Side-chain preferences of a nanobody modelled against a DUF3572 domain-containing protein

The surface examined here combined helices, their connecting loops and the C-terminal tail of a DUF3572 domain-containing protein from Alphaproteobacteria. The binder was a 126-residue nanobody with three complementarity-determining regions (CDRs), and residues were numbered sequentially along each chain.

Target sequence: MLRDRPARMTETEAETLAVRALAFIAGEPEELGQFLALTGIGPESIRAAAGEPAFLVGVLEYMLSNEPLLIAFAAREAIRPTMIAAARHVLDATLPFEG

Starting nanobody: QVQLVESGGALVQPGGSLRLSCAASGFPFSLFYMRWYRQAPGKEREWVAAITSSGSRTTYEDSVKGRFTISRDDARNTVYLQMNSLKPEDTAVYYCAAPTAIGSWRRTNDDDYYHWGQGTQVTVSS

In silico complex, binder last:
Amino acid sequence: MLRDRPARMTETEAETLAVRALAFIAGEPEELGQFLALTGIGPESIRAAAGEPAFLVGVLEYMLSNEPLLIAFAAREAIRPTMIAAARHVLDATLPFEG
Amino acid sequence: QVQLVESGGALVQPGGSLRLSCAASGFPFSLFYMRWYRQAPGKEREWVAAITSSGSRTTYEDSVKGRFTISRDDARNTVYLQMNSLKPEDTAVYYCAAPTAIGSWRRTNDDDYYHWGQGTQVTVSS
């Protein structure tokens, strides 16, 4: 039985969701182009970057700042958009915060 | 259009307190880390404090730790800087900063990375 307050998302679950978000963005050519422009990464570097938690946080930030994309992705994953924000929070907590 | 409007700067005596506010609009404020910077006459703009988008973590430049507190109110799209035990060395124009791009968790020295307000003057003088 699902509840409105999930118990806890793991780091692995958050990473998996972020990678799926990246794949979803990559399937939208205009979105991928805009995302790469904002991050400064060439398309040839995406695979290596996908292994980096800091990059994955950026993927989730992009999606969260783009409501139509967020809604479409959340619908595809059969989750609420707040779970994507939760995934961002989980991954963000693993990063050094130097200010 | 992104707008950041700082307020609350004033002339105060050493040991006094001020609370700065930064009203933000034109971007999804709750998703972004927010930061305060300051610039004293003749010096480079320097980072003062940062707060995560969730508000769960804050960090401070060493000289202000224990005296300054950054906080945020997402319902009002506002970030604050509570400044206590003010010293003449705190005299500066204070700016809030919002990232222009993804990666708000990473601080950078590139001024073009941030949107800036016009700043608010804080003067600490006996």

All structures were predicted, and every binding outcome was computed from them rather than measured. Each mutant was built on and compared with the current lead, the best design up to that point.

(1) Scoring L31R suggested poorer binding to the target. The swap replaced a hydrophobic CDR1 leucine with a long, positively charged side chain. Neither the starting nanobody nor the mutant could be placed reliably on the target, so contacts offered no explanation.

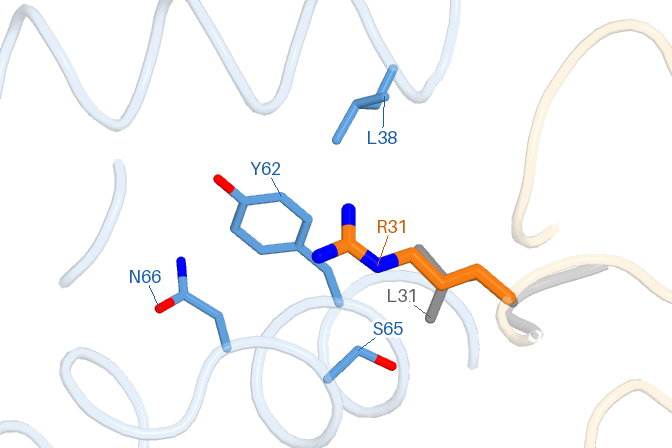
L31R near target Leu38, Tyr62, Ser65 and Asn66, with the old binder laid onto the new pose (old side chain gray, new one orange, target residues blue). Dashes in these pictures mark polar contacts in a single prediction; the text goes by what most predictions agree on, which may be fewer bonds.

(2) In silico, L31Y was expected to lower affinity. An aromatic ring at the same position also left the binding geometry uncertain, and the cause could not be traced. The starting nanobody remained the current lead.

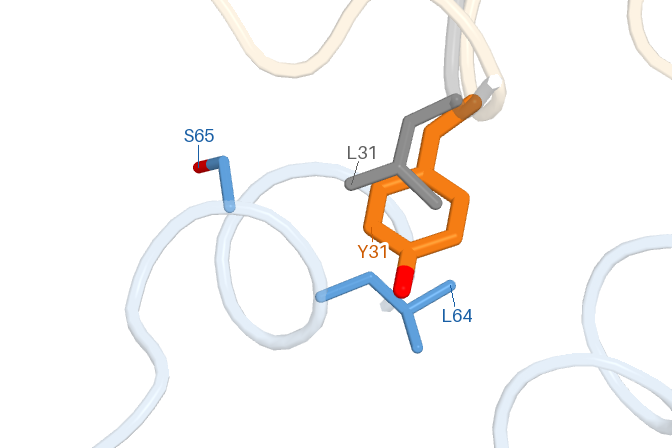
L31Y beside target Leu64 and Ser65.

(3) The computed estimate was that P28A/W105Y greatly strengthened binding. The nanobody now adopted a credible pose. Its Ala28, in CDR1, rested against target Leu38 and formed a backbone-to-backbone hydrogen bond with it, while its Tyr105, in CDR3, lay against target Ala54 and Pro96. Removing proline frees a backbone NH, and tyrosine needs less room than tryptophan; either could have helped, but neither swap was tested alone. This mutant became the current lead.

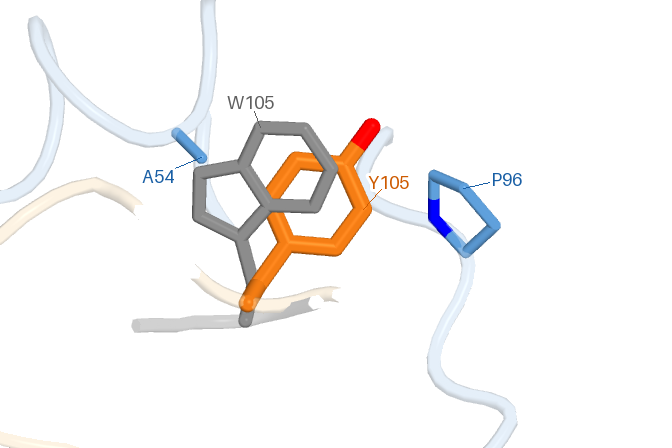
W105Y near target Ala54 and Pro96, with the old binder laid onto the new pose.

(4) In this binder, A28T/R106S sharply reduced predicted binding. Thr28 lost both the packing and the hydrogen bond with target Leu38, and Ser106 in CDR3 lost arginine's glancing contact with target Glu98. Elsewhere, binder Leu31 exchanged target Tyr62 for Ser65, and binder Phe32 and Ala101 parted from target Thr39 and Gly40, respectively. New hydrogen bonds from binder Ser56 and Arg57 to target Asp92 apparently did not compensate.

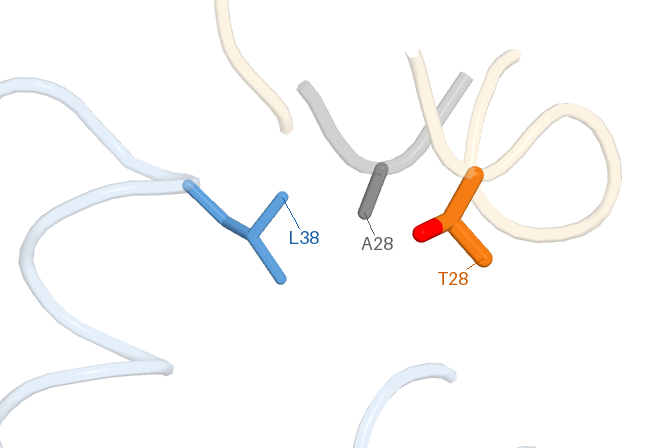
A28T beside target Leu38.

(5) According to the prediction, L31H/R107Y made the binder much worse at holding the target. Leu31 had nestled against target Glu61 and Tyr62, while Arg107 in CDR3 had hydrogen-bonded to the backbone of target Glu98 and leaned on Gly99. The mutant had no dependable pose, perhaps because two separate parts of the interface were disturbed at once.

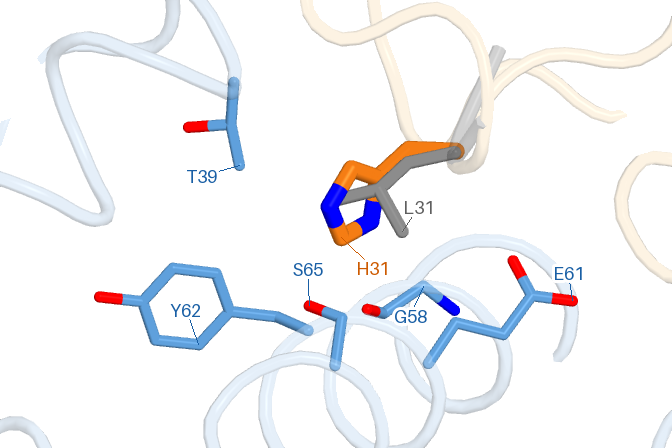
L31H among target Thr39, Gly58, Glu61, Tyr62 and Ser65.

(6) Scoring I102N/G103M suggested far poorer binding. In CDR3, Ile102 had fitted among target Thr39, Phe55 and Gly58 and shared a backbone hydrogen bond with Thr39, while Gly103 had only grazed target Ala54 and Phe55. The mutant could not be positioned with confidence. A polar amide in a largely nonpolar recess, added bulk in place of glycine, or both may have been responsible.

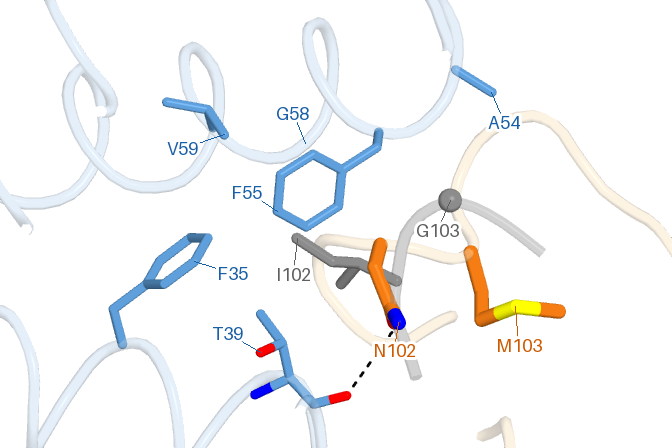
I102N/G103M among target Phe35, Thr39, Ala54, Phe55, Gly58 and Val59.

(7) In silico, I102Y was expected to lower affinity severely. This single swap was enough to leave the pose unresolved. Tyrosine retains considerable hydrophobic surface, so the likelier problem was that its long, flat ring did not fit the space isoleucine had occupied beside target Phe55.

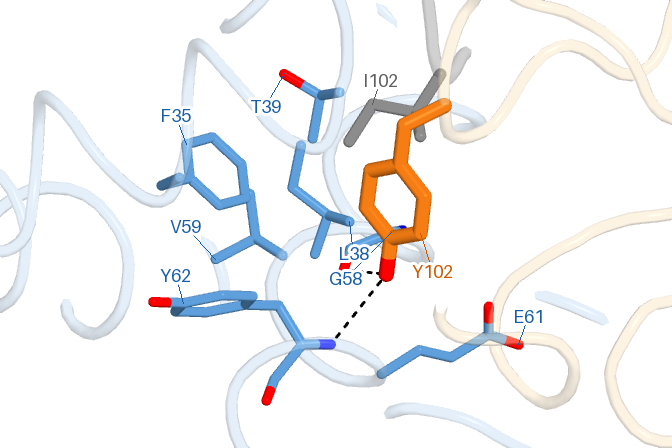
I102Y with surrounding target residues, including Phe35, Thr39, Gly58 and Tyr62.

(8) The computed estimate was that T100K/A101F greatly weakened binding. Local CDR3 contacts hardly changed: lysine, like threonine, skimmed target Thr39 and Gly40, and phenylalanine, like alanine, sat against target Gly40 and Ile41. Binder Tyr105 lost its contact with target Pro96, but that alone did not readily explain so large a decline.

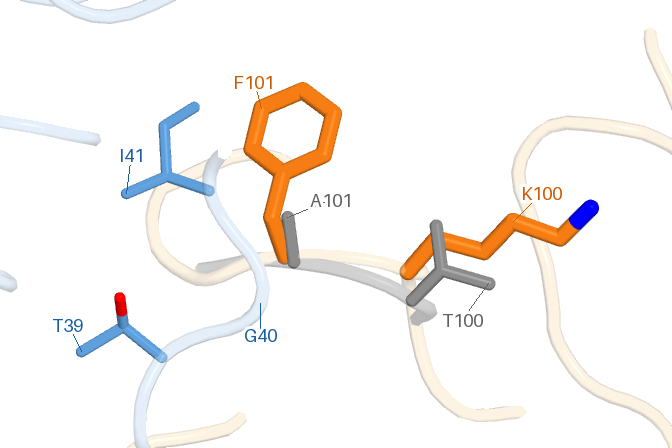
T100K/A101F beside target Thr39, Gly40 and Ile41.

(9) In this binder, S30N/A101R boosted predicted binding. Arg101 preserved the packing against target Gly40 and Ile41 and added a salt bridge to target Glu52, as suits a long aliphatic stem with a charged tip. Asn30 in CDR1 brushed target Glu61, as serine had, and also Ser65. The salt bridge was a plausible contributor, although the swaps were not separated. Both were carried forward in the current lead.

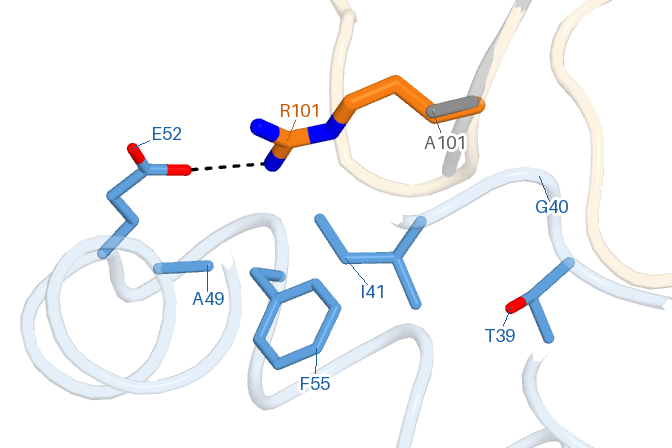
A101R among target Thr39, Gly40, Ile41, Ala49, Glu52 and Phe55.

(10) According to the prediction, R101Y made the binder worse at holding the target. Tyrosine still covered target Gly40 and Ile41 but could not form the salt bridge with Glu52. Since nothing else was swapped, the result supported a role for positive charge at this position.

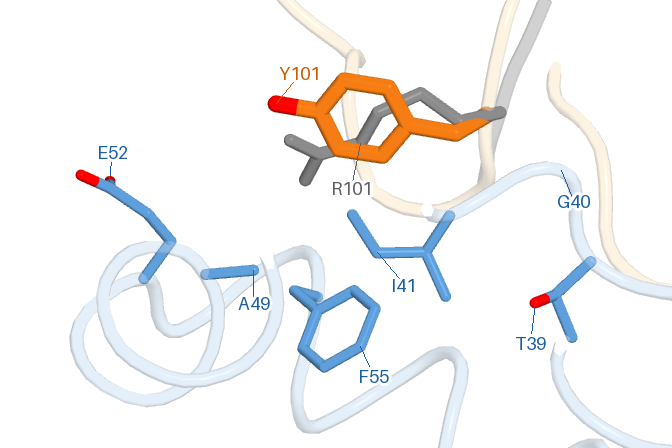
R101Y among target Thr39, Gly40, Ile41, Ala49, Glu52 and Phe55.

(11) Scoring I102P suggested much poorer binding. In the current lead, Ile102 contacted target Phe35 as well as Thr39, Phe55 and Gly58; with proline, no trustworthy pose emerged. Proline is shorter, constrains the loop and lacks a backbone NH, so it may have compromised both this packing and the hydrogen bond to target Thr39.

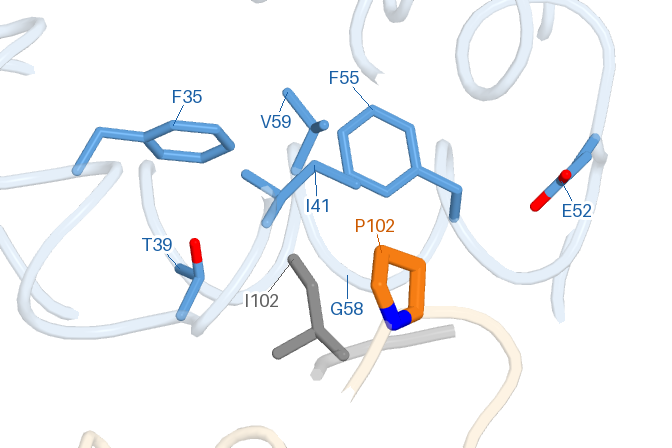
I102P laid onto the earlier design's pose, near target residues including Phe35, Thr39, Phe55 and Gly58.

(12) In silico, A50V was expected to lower affinity. Valine kept this CDR2 position in contact with target Phe97 and Gly99. However, binder Arg35 lost its hydrogen bond to the Gly99 backbone, and binder Arg57 lost its salt bridge to target Asp92. The two extra methyl groups may have nudged the target's tail out of place.

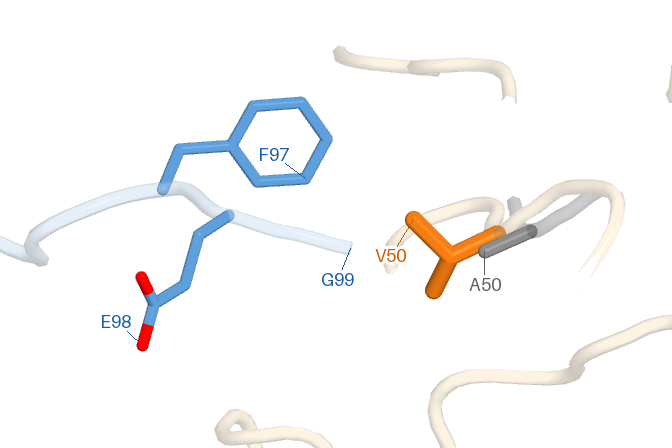
A50V beside target Phe97, Glu98 and Gly99.

(13) The computed estimate was that A50P/S56T weakened binding severely. Pro50 still met target Phe97 and Gly99, but the hydrogen bond from binder Arg35 to Gly99 again disappeared. Thr56, also in CDR2, gave up serine's faint contact with target Asp92. Proline might have distorted the backbone beneath the tail, though its share of the loss was unknown.

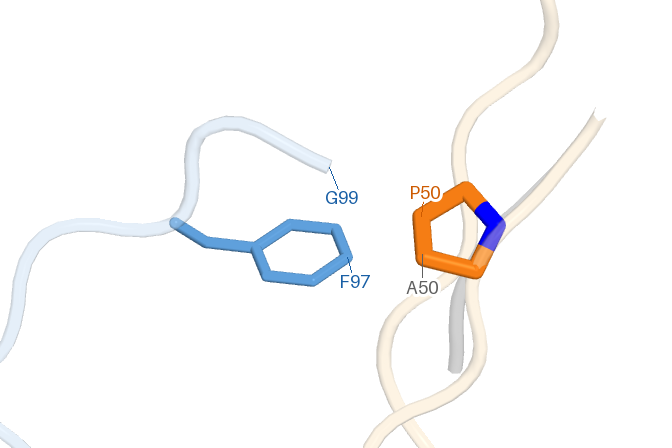
A50P beside target Phe97 and Gly99.

(14) In this binder, Y33I boosted predicted binding. Isoleucine maintained this CDR1 position's contact with target Phe97, and new interactions appeared elsewhere. Binder Thr59 met target Glu98 and hydrogen-bonded to the Gly99 backbone, while binder Tyr105 gained a hydrogen bond to target Asp92. The smaller side chain perhaps let the tail settle closer, outweighing the loss of the backbone bond between binder Ala28 and target Leu38. This mutant became the current lead.

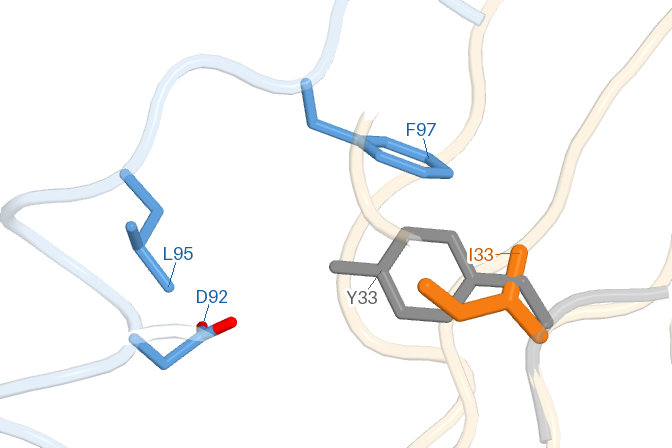
Y33I near target Asp92, Leu95 and Phe97.

(15) According to the prediction, R106S made the binder no better or worse at holding the target. Only a marginal contact with target Gly99 was lost, and the current lead was retained. This pointed to A28T as the likelier cause of the decline with A28T/R106S, although the surrounding sequence had since changed.

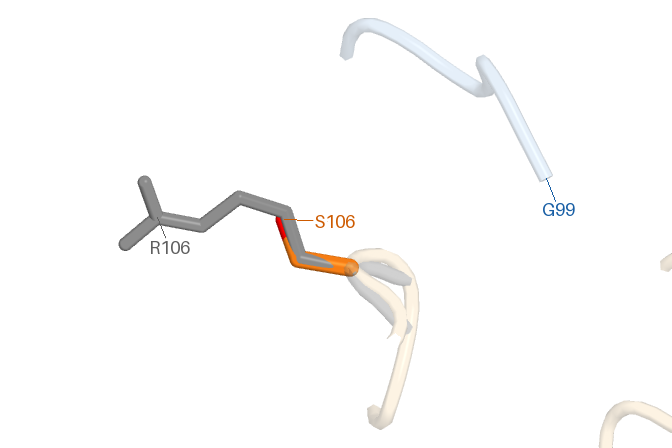
R106S beside target Gly99.

(16) Scoring I33L/A50W suggested far poorer binding. Both original residues had supported target Phe97, with Ala50 also touching Gly99, and the mutant had no reliable placement. Crowding by tryptophan would have been consistent with the valine result, but an effect of leucine's different branching could not be excluded.

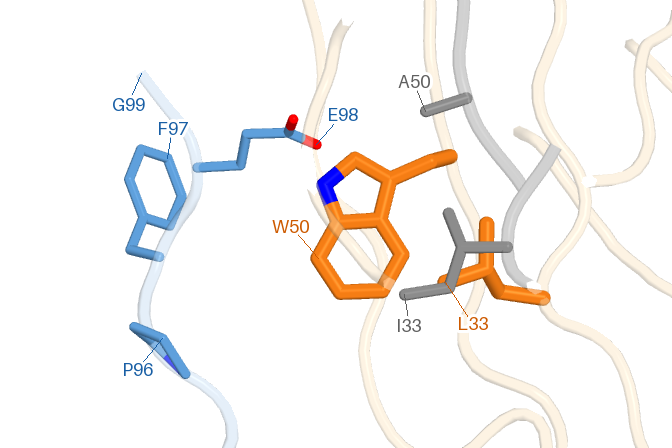
I33L/A50W beside target Pro96, Phe97, Glu98 and Gly99.

(17) In silico, L31R/R107G was expected to lower affinity sharply. Leu31 had lain against target Glu61 and Tyr62, and Arg107 had held target Gly99 through packing and a backbone hydrogen bond. The mutant's pose was uncertain. Arginine may have substituted poorly for leucine despite the nearby glutamate, and glycine may have loosened CDR3.

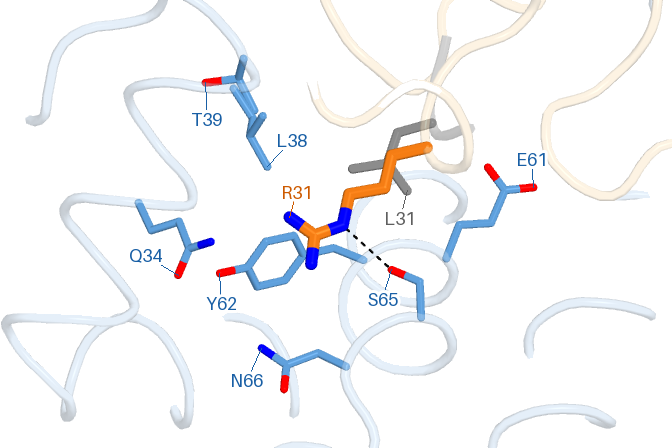
L31R among target residues including Leu38, Thr39, Glu61, Tyr62 and Ser65.

The best design overall was mutant 14, which carried P28A/S30N/Y33I/A101R/W105Y. Its interface was modelled with confidence, and it was predicted to bind far better than the starting nanobody.

Final sequence: QVQLVESGGALVQPGGSLRLSCAASGFAFNLFIMRWYRQAPGKEREWVAAITSSGSRTTYEDSVKGRFTISRDDARNTVYLQMNSLKPEDTAVYYCAAPTRIGSYRRTNDDDYYHWGQGTQVTVSS

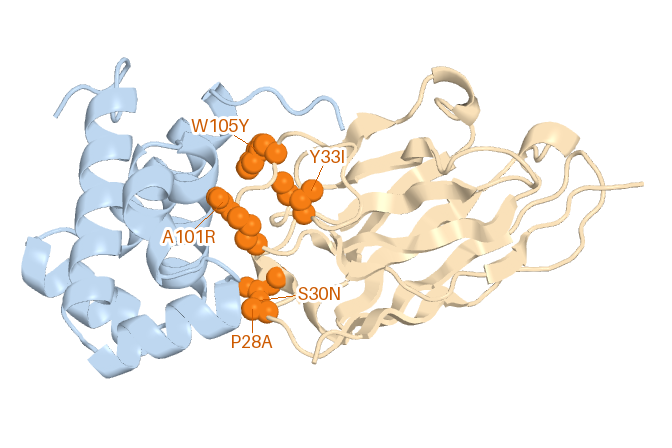
The whole final complex, with the target pale blue, the binder pale orange and side chains that differ from the start as orange spheres.

On the target's helical surface, the predictions favored a branched, hydrophobic isoleucine at binder position 102, set among target Thr39, Phe55 and Gly58 with its backbone free to hydrogen-bond. Beside it, they favored a long, positive side chain at 101 that could reach target Glu52. Binder Ala28, Leu31 and Phe32 extended the nonpolar contact over target Leu38, Tyr62 and Thr39.

Along the target's tail, they favored isoleucine at binder position 33 and a small alanine at 50 against target Phe97. Binder Arg35, Thr59 and Arg107 supplied hydrogen bonds to target Gly99, and binder Arg57 and Tyr105 engaged target Asp92, whereas binder position 106 tolerated serine. The predictions argued against tyrosine or proline at 102, aromatic rings at 101, enlarging Ala50 and, less certainly, threonine at 28 or polar and charged replacements for Leu31.